Mutating a nanobody against a DUF2493 domain-containing protein

The starting design was a nanobody of 113 residues that could not be placed reliably anywhere on its target, a DUF2493 domain-containing protein from an Oscillospiraceae bacterium. All structures and binding outcomes here were predicted by computer, and none was measured.

Target sequence: MKIAVVGSRTITNVDLAPYLTDCDEIISGGARGVDACAAAYAKEHGIQLTEILPKYERYGRAAPILRNKEIVDAADQILIFWDDKSRGTASVIEYAKKSKKEYQLILLSNH

Starting nanobody: QVQLVESGGGLVQPGRSLRLSCAASGYIYGRPSMAWYRQAPGKQRELVASISYFGRTDYADSVKGRFTISRDNGKNTVYLQMNSLKPEDTAVYYCNVRFSPYWGQGTQVTVSS

Predicted complex (target, then binder):
Amino acid sequence: MKIAVVGSRTITNVDLAPYLTDCDEIISGGARGVDACAAAYAKEHGIQLTEILPKYERYGRAAPILRNKEIVDAADQILIFWDDKSRGTASVIEYAKKSKKEYQLILLSNH
Amino acid sequence: QVQLVESGGGLVQPGRSLRLSCAASGYIYGRPSMAWYRQAPGKQRELVASISYFGRTDYADSVKGRFTISRDNGKNTVYLQMNSLKPEDTAVYYCNVRFSPYWGQGTQVTVSS
């Protein structure tokens, strides 16, 4: 089971253990915030980590959006931690809906 | 906050059937998969069956062909039809929003002559 962990760069200290109990591979964007938490969790637990980075040299300002689509497409399911503000995370939600991907959304502005 | 309540467990003879229900209350954001897990005494909790938001199912090898998971997204309810029950199916059965900390309290299923 390949789980994409995505979320707002402003969320820097999320406990992923309750969410990732049956995960074989974590897919992440390699950024700060939730992405960094996912990378740390993968390393701590010996879980395979795949980081899909934006290709700025090829795609310029569109690189993060295109990278996010690659993350959604590569994953079996998507775990999204959102501060209710980040537009990058909002675009992941919208693409997951359009792609009929299973996802769970965790709003942390109320936590 | 999500609360999950399992029901439908009981004591039954081998070869009989039970139907478990799991009702979710509160708000579930997104389109998550739902799952049934079980835990027998002295053993680790194991995945029994899962169902995607869109109806794709997966089963542990030990229950394939005997158990059927289903869901009603309008009622936020997931079901487990358990046919041809065996003593080794004896466990506490837990409902879970997959990849979340939301678990039910469990319902006991005991299969014994």
């Amino acid at each position: 089971m390949k789980i994409a962990v995505v979320g707002s760069r402003t969320i820097t200290n999320v406990d992923l253990a309750p969410y990732l109990t049956d995960c074989d591979e974590i897919i992440s964007g390699g950024a700060r915030g939730v992405d960094a938490c996912a990378a740390a969790y993968a390393k701590e637990h010996g879980i395979q980590l795949t980081e899909i980075l934006p290709k700025y040299e090829r795609y310029g300002r569109a690189a993060p959006i295109l990278r996010n689509k690659e993350i959604v497409d590569a994953a079996d399911q998507i775990l999204i931690f959102w501060d209710d503000k980040s537009r990058g995370t909002a675009s992941v939600i919208e693409y997951a809906k359009k792609s009929k991907k299973e996802y769970q959304l965790i709003l942390l502005s109320n936590h | 906050q999500v609360q999950l309540v399992e029901s439908g467990g009981g004591l039954v003879q081998p070869g009989r059937s039970l139907r478990l229900s799991c009702a979710a209350s509160g708000y579930i954001y997104g389109r998550p998969s739902m799952a049934w897990y079980r835990q027998a005494p002295g053993k680790q909790r194991e995945l029994v069956a899962s169902i995607s938001y869109f109806g794709r199912t997966d089963y542990a090898d030990s229950v394939k062909g005997r158990f059927t998971i289903s869901r009603d997204n309008g009622k936020n309810t997931v079901y487990l039809q358990m046919n041809s029950l065996k003593p080794e199916d004896t466990a506490v059965y837990y409902c879970n929003v997959r990849f979340s900390p939301y678990w039910g309290q469990g319902t006991q299923v005991t299969v014994s002559s």

Residues are numbered sequentially along each chain, not by an antibody scheme. Each mutant was made from, and compared with, the running best, initially the starting design.

The first mutant changed G to D at position 30 in CDR1 and F to R at position 54 in CDR2. Neither original residue had a known partner. It ranked lower, and with its placement still uncertain, the loss could not be traced to either new charge.

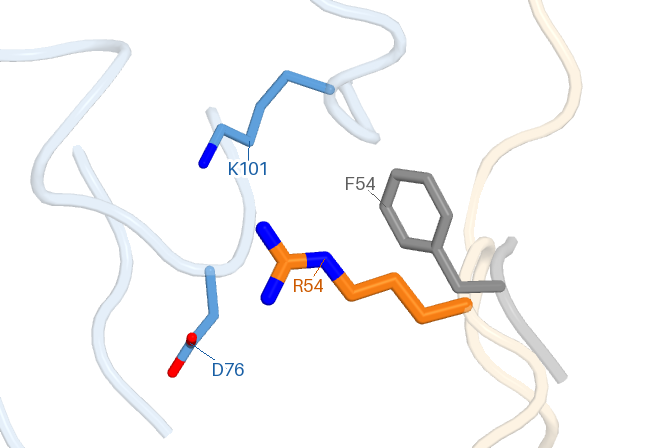
F to R at position 54 near the target's D76 and K101, with the old binder laid onto the new pose (old side chain gray, new orange, target residues blue). Here and below, any dashes link polar atoms that lie close in one sampled model; the discussion ignores those that don't recur across predictions.

In CDR3, also without established contacts, F to E at position 99 was paired with P to V at position 101. Predicted affinity was lower. The pair added a charge and removed proline's backbone constraint, but no dependable complex showed which mattered.

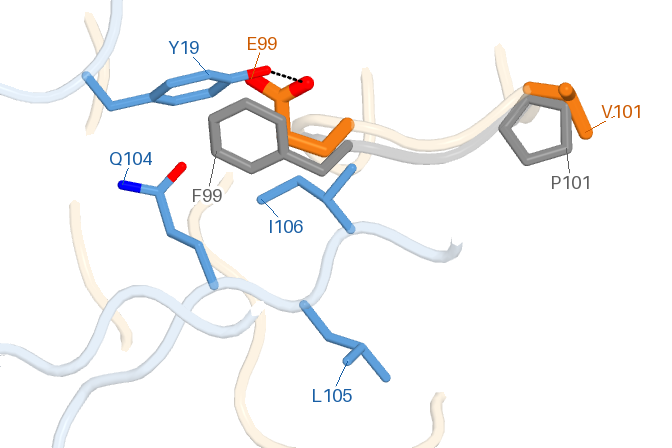
F to E at position 99 and P to V at position 101 near the target's Y19, Q104, L105 and I106, with the old binder laid onto the new pose.

Two small CDR1 residues with no known partners became aromatic: G to W at position 30 and S to Y at position 33. This mutant ranked below the start, and the larger side chains found no convincing site.

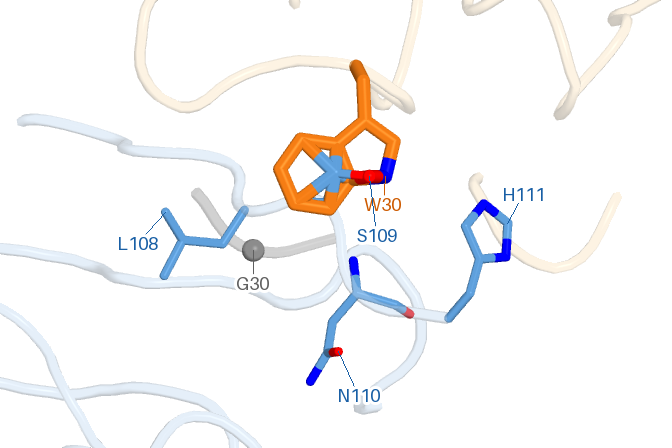
G to W at position 30 near the target's L108, S109, N110 and H111, with the old binder laid onto the new pose.

Next came R to N at position 31 in CDR1 and F to H at position 54, both at sites with undefined contacts. The mutant was expected to be a weaker binder. Its position remained unresolved, leaving the cause unknown.

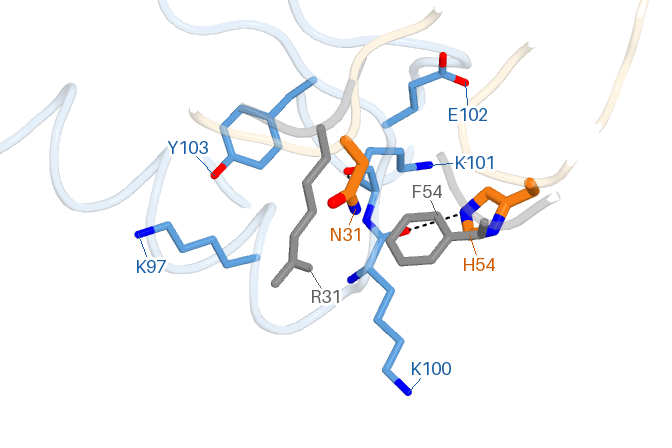
R to N at position 31 and F to H at position 54, with the target's K97, K100, K101, E102 and Y103.

R to H at position 98 and F to P at position 99 altered neighbouring CDR3 residues, again without known partners. The ranking fell. Proline restricts the backbone, but no trustworthy placement linked that to the result.

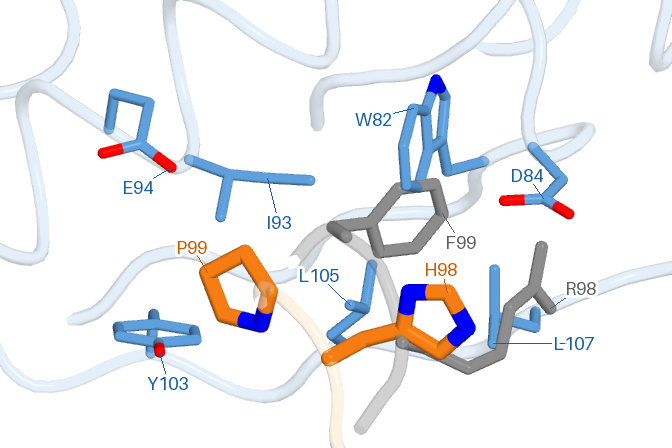
R to H at position 98 and F to P at position 99 near target residues including W82, Y103 and L105, with the old binder laid onto the new pose.

Another mutant combined G to F at position 30 with S to W at position 100 in CDR3, where contacts were likewise undefined. Predicted affinity dropped, and the added rings left the binding site unsettled.

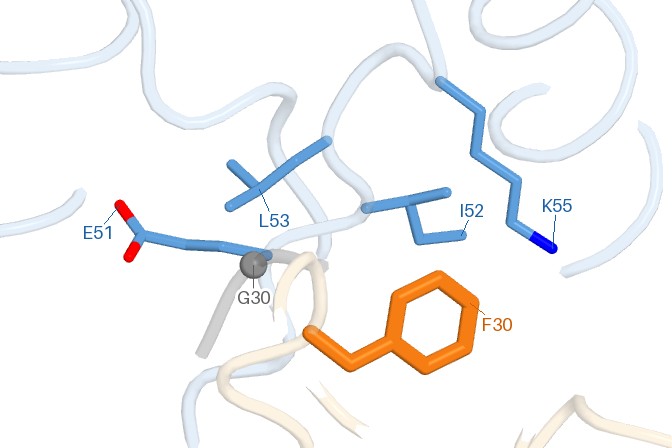
G to F at position 30 near the target's E51, I52, L53 and K55, with the old binder laid onto the new pose.

In CDR2, two aromatic residues without known partners were replaced: Y to W at position 53 and F to Y at position 54. This mutant ranked higher and became the running best. The nanobody now had a credible position, with its Y54 lying against the target's K100, K101 and E102 loop and its W53 grazing E102. Tyrosine can rest against the hydrocarbon stems of such charged residues while offering a hydroxyl to polar groups, which may have suited this loop. Neither mutation could take sole credit.

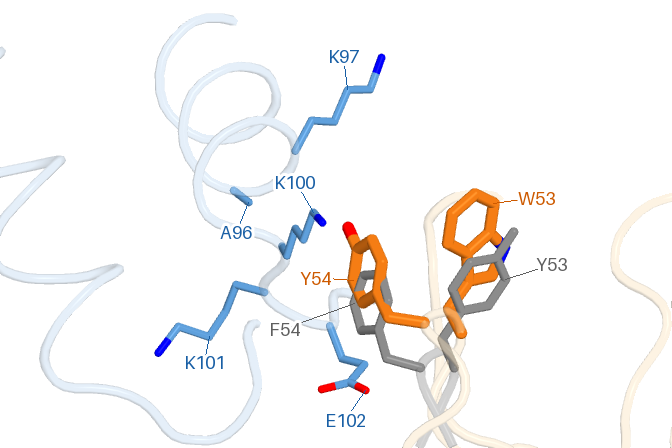
Y to W at position 53 and F to Y at position 54, with the target's A96, K97, K100, K101 and E102.

Y to N at position 54 was then combined with S to T at position 100. The tyrosine had covered the target's K100 to E102 loop, and the serine had rested against the target's helical Y19. The mutant ranked far lower and could no longer be placed reliably. Either the missing ring or threonine's extra methyl group might have been responsible.

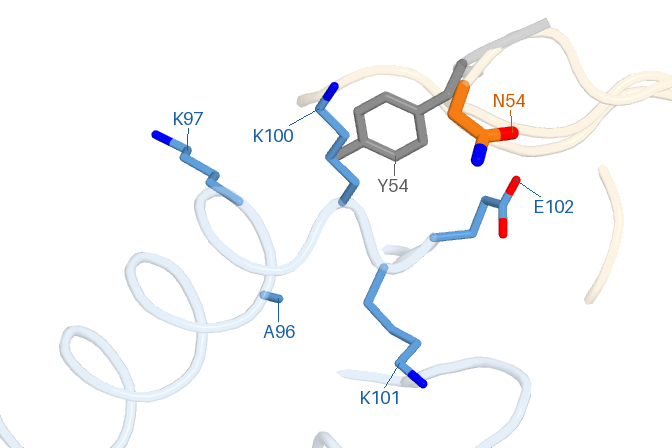
Y to N at position 54 beside the target's A96, K97, K100, K101 and E102, with the mutant laid onto the earlier design's pose.

F to N at position 99 replaced a ring that lay against the target's M1, I3, D22 and Q77, at a position that also formed a backbone hydrogen bond with the target's Q104. The modelled interface improved, and the mutation was carried forward. The asparagine gave up the packing, kept the bond to Q104 and gained a hydrogen bond to Q77. A small amide probably suited this partly polar patch better than a bulky hydrophobic ring, despite touching less of it.

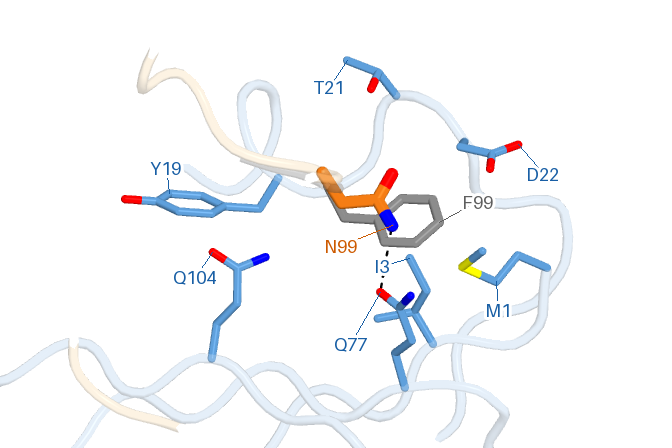
F to N at position 99, with the target's M1, I3, Y19, T21, D22, Q77 and Q104.

Y to F at position 102 removed the hydroxyl from a CDR3 residue in light contact with the target's Y19. Predicted affinity was essentially unchanged, and the running best kept its tyrosine. Phenylalanine made the same glancing contact, suggesting that the hydroxyl contributed little at this stage.

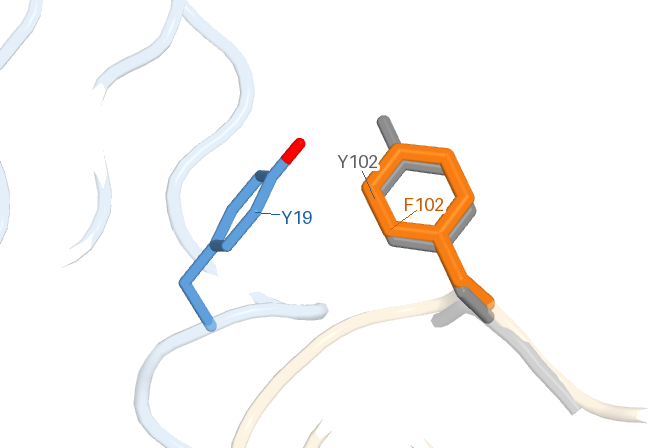
Y to F at position 102, with the target's Y19.

The next mutant paired N to F at position 99 with S to T at position 100. The asparagine had bonded to the target's Q77 and Q104, and the serine had lain against its Y19. Predicted affinity fell sharply, and the placement became uncertain. This sequence differed only by T100 from the earlier running best that carried F99, which had been placed reliably. Threonine alone was thus enough to unsettle that design, perhaps because its branched side chain crowded the target's Y19. The earlier loss with N54 and T100 therefore could not be blamed on N54 with any certainty.

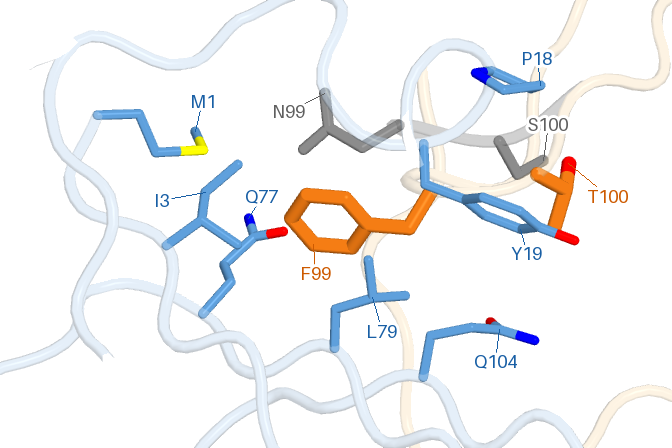
N to F at position 99 and S to T at position 100, with the target's M1, I3, P18, Y19, Q77, L79 and Q104.

Y to H at position 54 accompanied R to F at position 98. The tyrosine had lain along the target's K100 to E102 loop, while the arginine formed a backbone hydrogen bond with the target's Q104. This mutant was expected to be a much weaker binder, and no dependable arrangement remained. Histidine offers a smaller ring and phenylalanine might have disturbed CDR3, but their effects could not be separated.

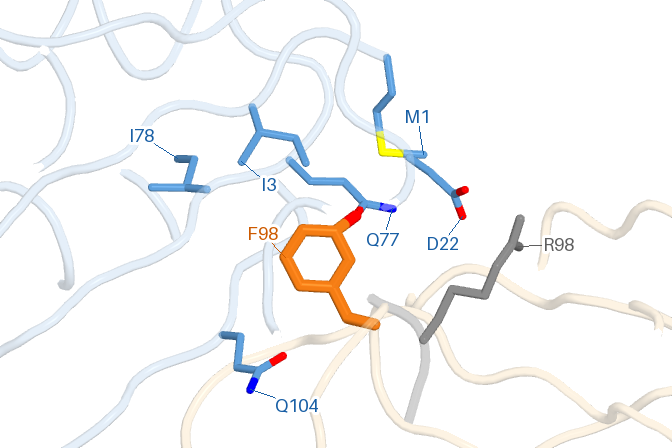
R to F at position 98, with the target's M1, I3, D22, Q77, I78 and Q104.

R to F at position 31 changed a residue that leaned on the target's K97 and Y103 and was hydrogen bonded to Y103, backbone to backbone. The mutant ranked lower. Phenylalanine kept all these contacts, so they did not explain the decline. Arginine's flexibility or polar tip may have been preferable here.

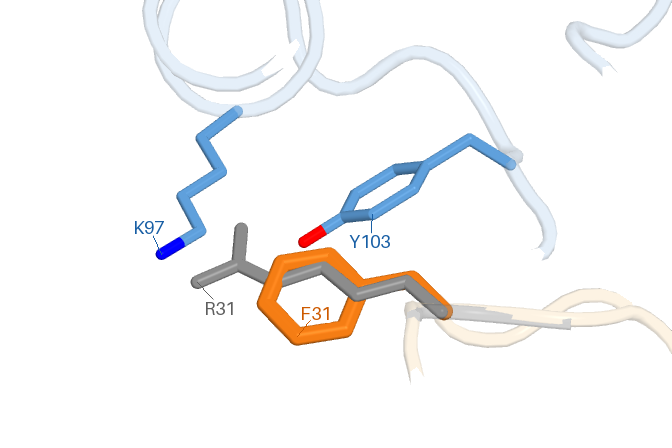
R to F at position 31, with the target's K97 and Y103.

P to F at position 32 altered a CDR1 residue that only brushed the target's E102, Y103 and Q104. The modelled interface improved greatly, making this mutant the running best. Phenylalanine touched those residues just as lightly, but other contacts shifted. The nanobody's S33 gained a backbone hydrogen bond to the target's E102, and its W53 settled against that glutamate as its S52 eased away. The benefit was probably indirect: removing proline's constraint, or adding a ring, may have seated the loops better.

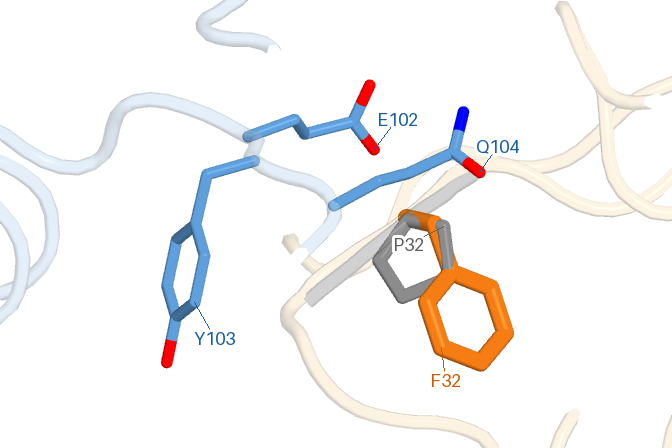
P to F at position 32, with the target's E102, Y103 and Q104.

S to T at position 52 enlarged a CDR2 residue that now only skimmed the target's E102. The ranking stayed about level, and serine was retained. Threonine made fuller contact with E102, so there was apparently room for a methyl group but little to gain from it.

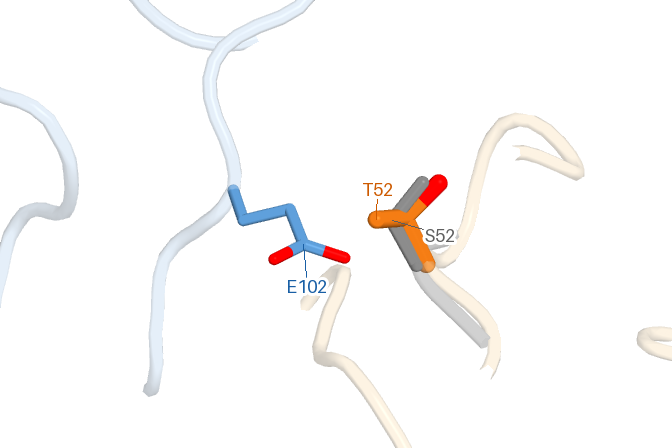
S to T at position 52, with the target's E102.

G to F at position 30, this time alone, replaced a residue in faint contact with the target's Y103. The modelled interface deteriorated severely, leaving no reliable placement. This stretch of CDR1 may need glycine's small size or backbone freedom to follow the target's strand. Earlier mutants with D, W or F here had also ranked lower, though each carried a second mutation.

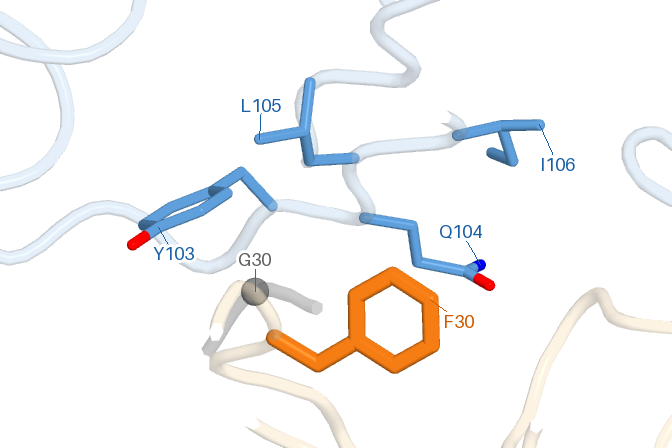
G to F at position 30, with the target's Y103, Q104, L105 and I106.

S to D at position 100 put a charge where serine rested against the target's Y19. The mutant ranked far lower, and its position on the target became doubtful. Together with the threonine result, this suggested a close fit with little tolerance for added bulk, and burying a carboxylate may have cost more still.

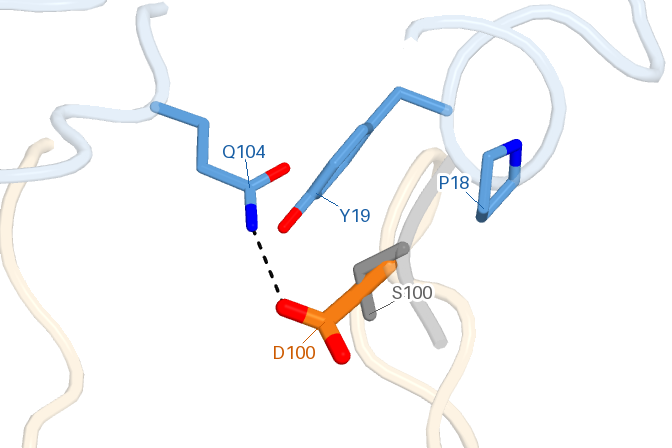
S to D at position 100, with the target's P18, Y19 and Q104.

The best design overall carried P to F at position 32, Y to W at position 53, F to Y at position 54 and F to N at position 99. It ranked far higher than the start, and its interface was predicted with confidence.

Final nanobody: QVQLVESGGGLVQPGRSLRLSCAASGYIYGRFSMAWYRQAPGKQRELVASISWYGRTDYADSVKGRFTISRDNGKNTVYLQMNSLKPEDTAVYYCNVRNSPYWGQGTQVTVSS

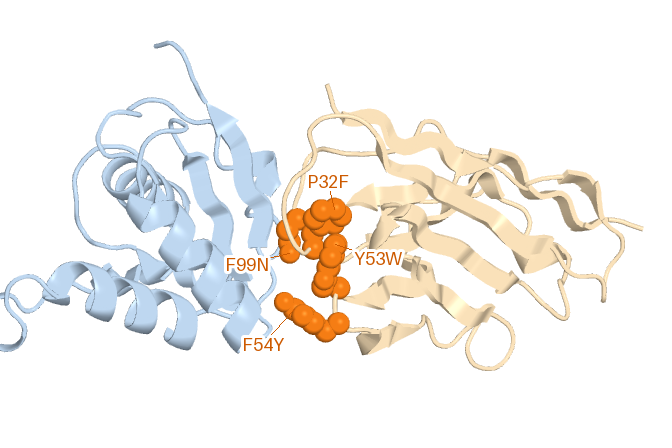
The final complex, with the target pale blue, the nanobody pale orange and the side chains that differ from the start as orange spheres.

On this target, the predictions favored a binder that follows the strand containing Y103 to L107 and holds the surfaces on either side. In CDR1, the nanobody's R31 and Y29 formed backbone-to-backbone hydrogen bonds with the target's Y103 and L105, with their side chains against K97 and Y103, and L105 and L107, respectively. This loop did best with glycine at 30, arginine at 31 and phenylalanine at 32.

At the target's K100 to E102 loop, the predictions favored aromatics able to form hydrogen bonds, W53 and Y54, tested as a pair. The nanobody's S33 and W53 bonded to the target's E102, and its Y54 to the backbone of K101. In CDR3, R98 and N99 made backbone bonds with the target's Q104, and position 99 favored a small amide that reached Q77. The nanobody's S100, P101 and Y102 gathered around the target's Y19, with Y102 hydrogen bonded to it in the final model.

Positions 52 and 102 tolerated conservative mutations without gain. The predictions argued against a bulky residue at 30, phenylalanine at 31 or 99, proline at 32, and anything branched or acidic in place of the small serine at 100.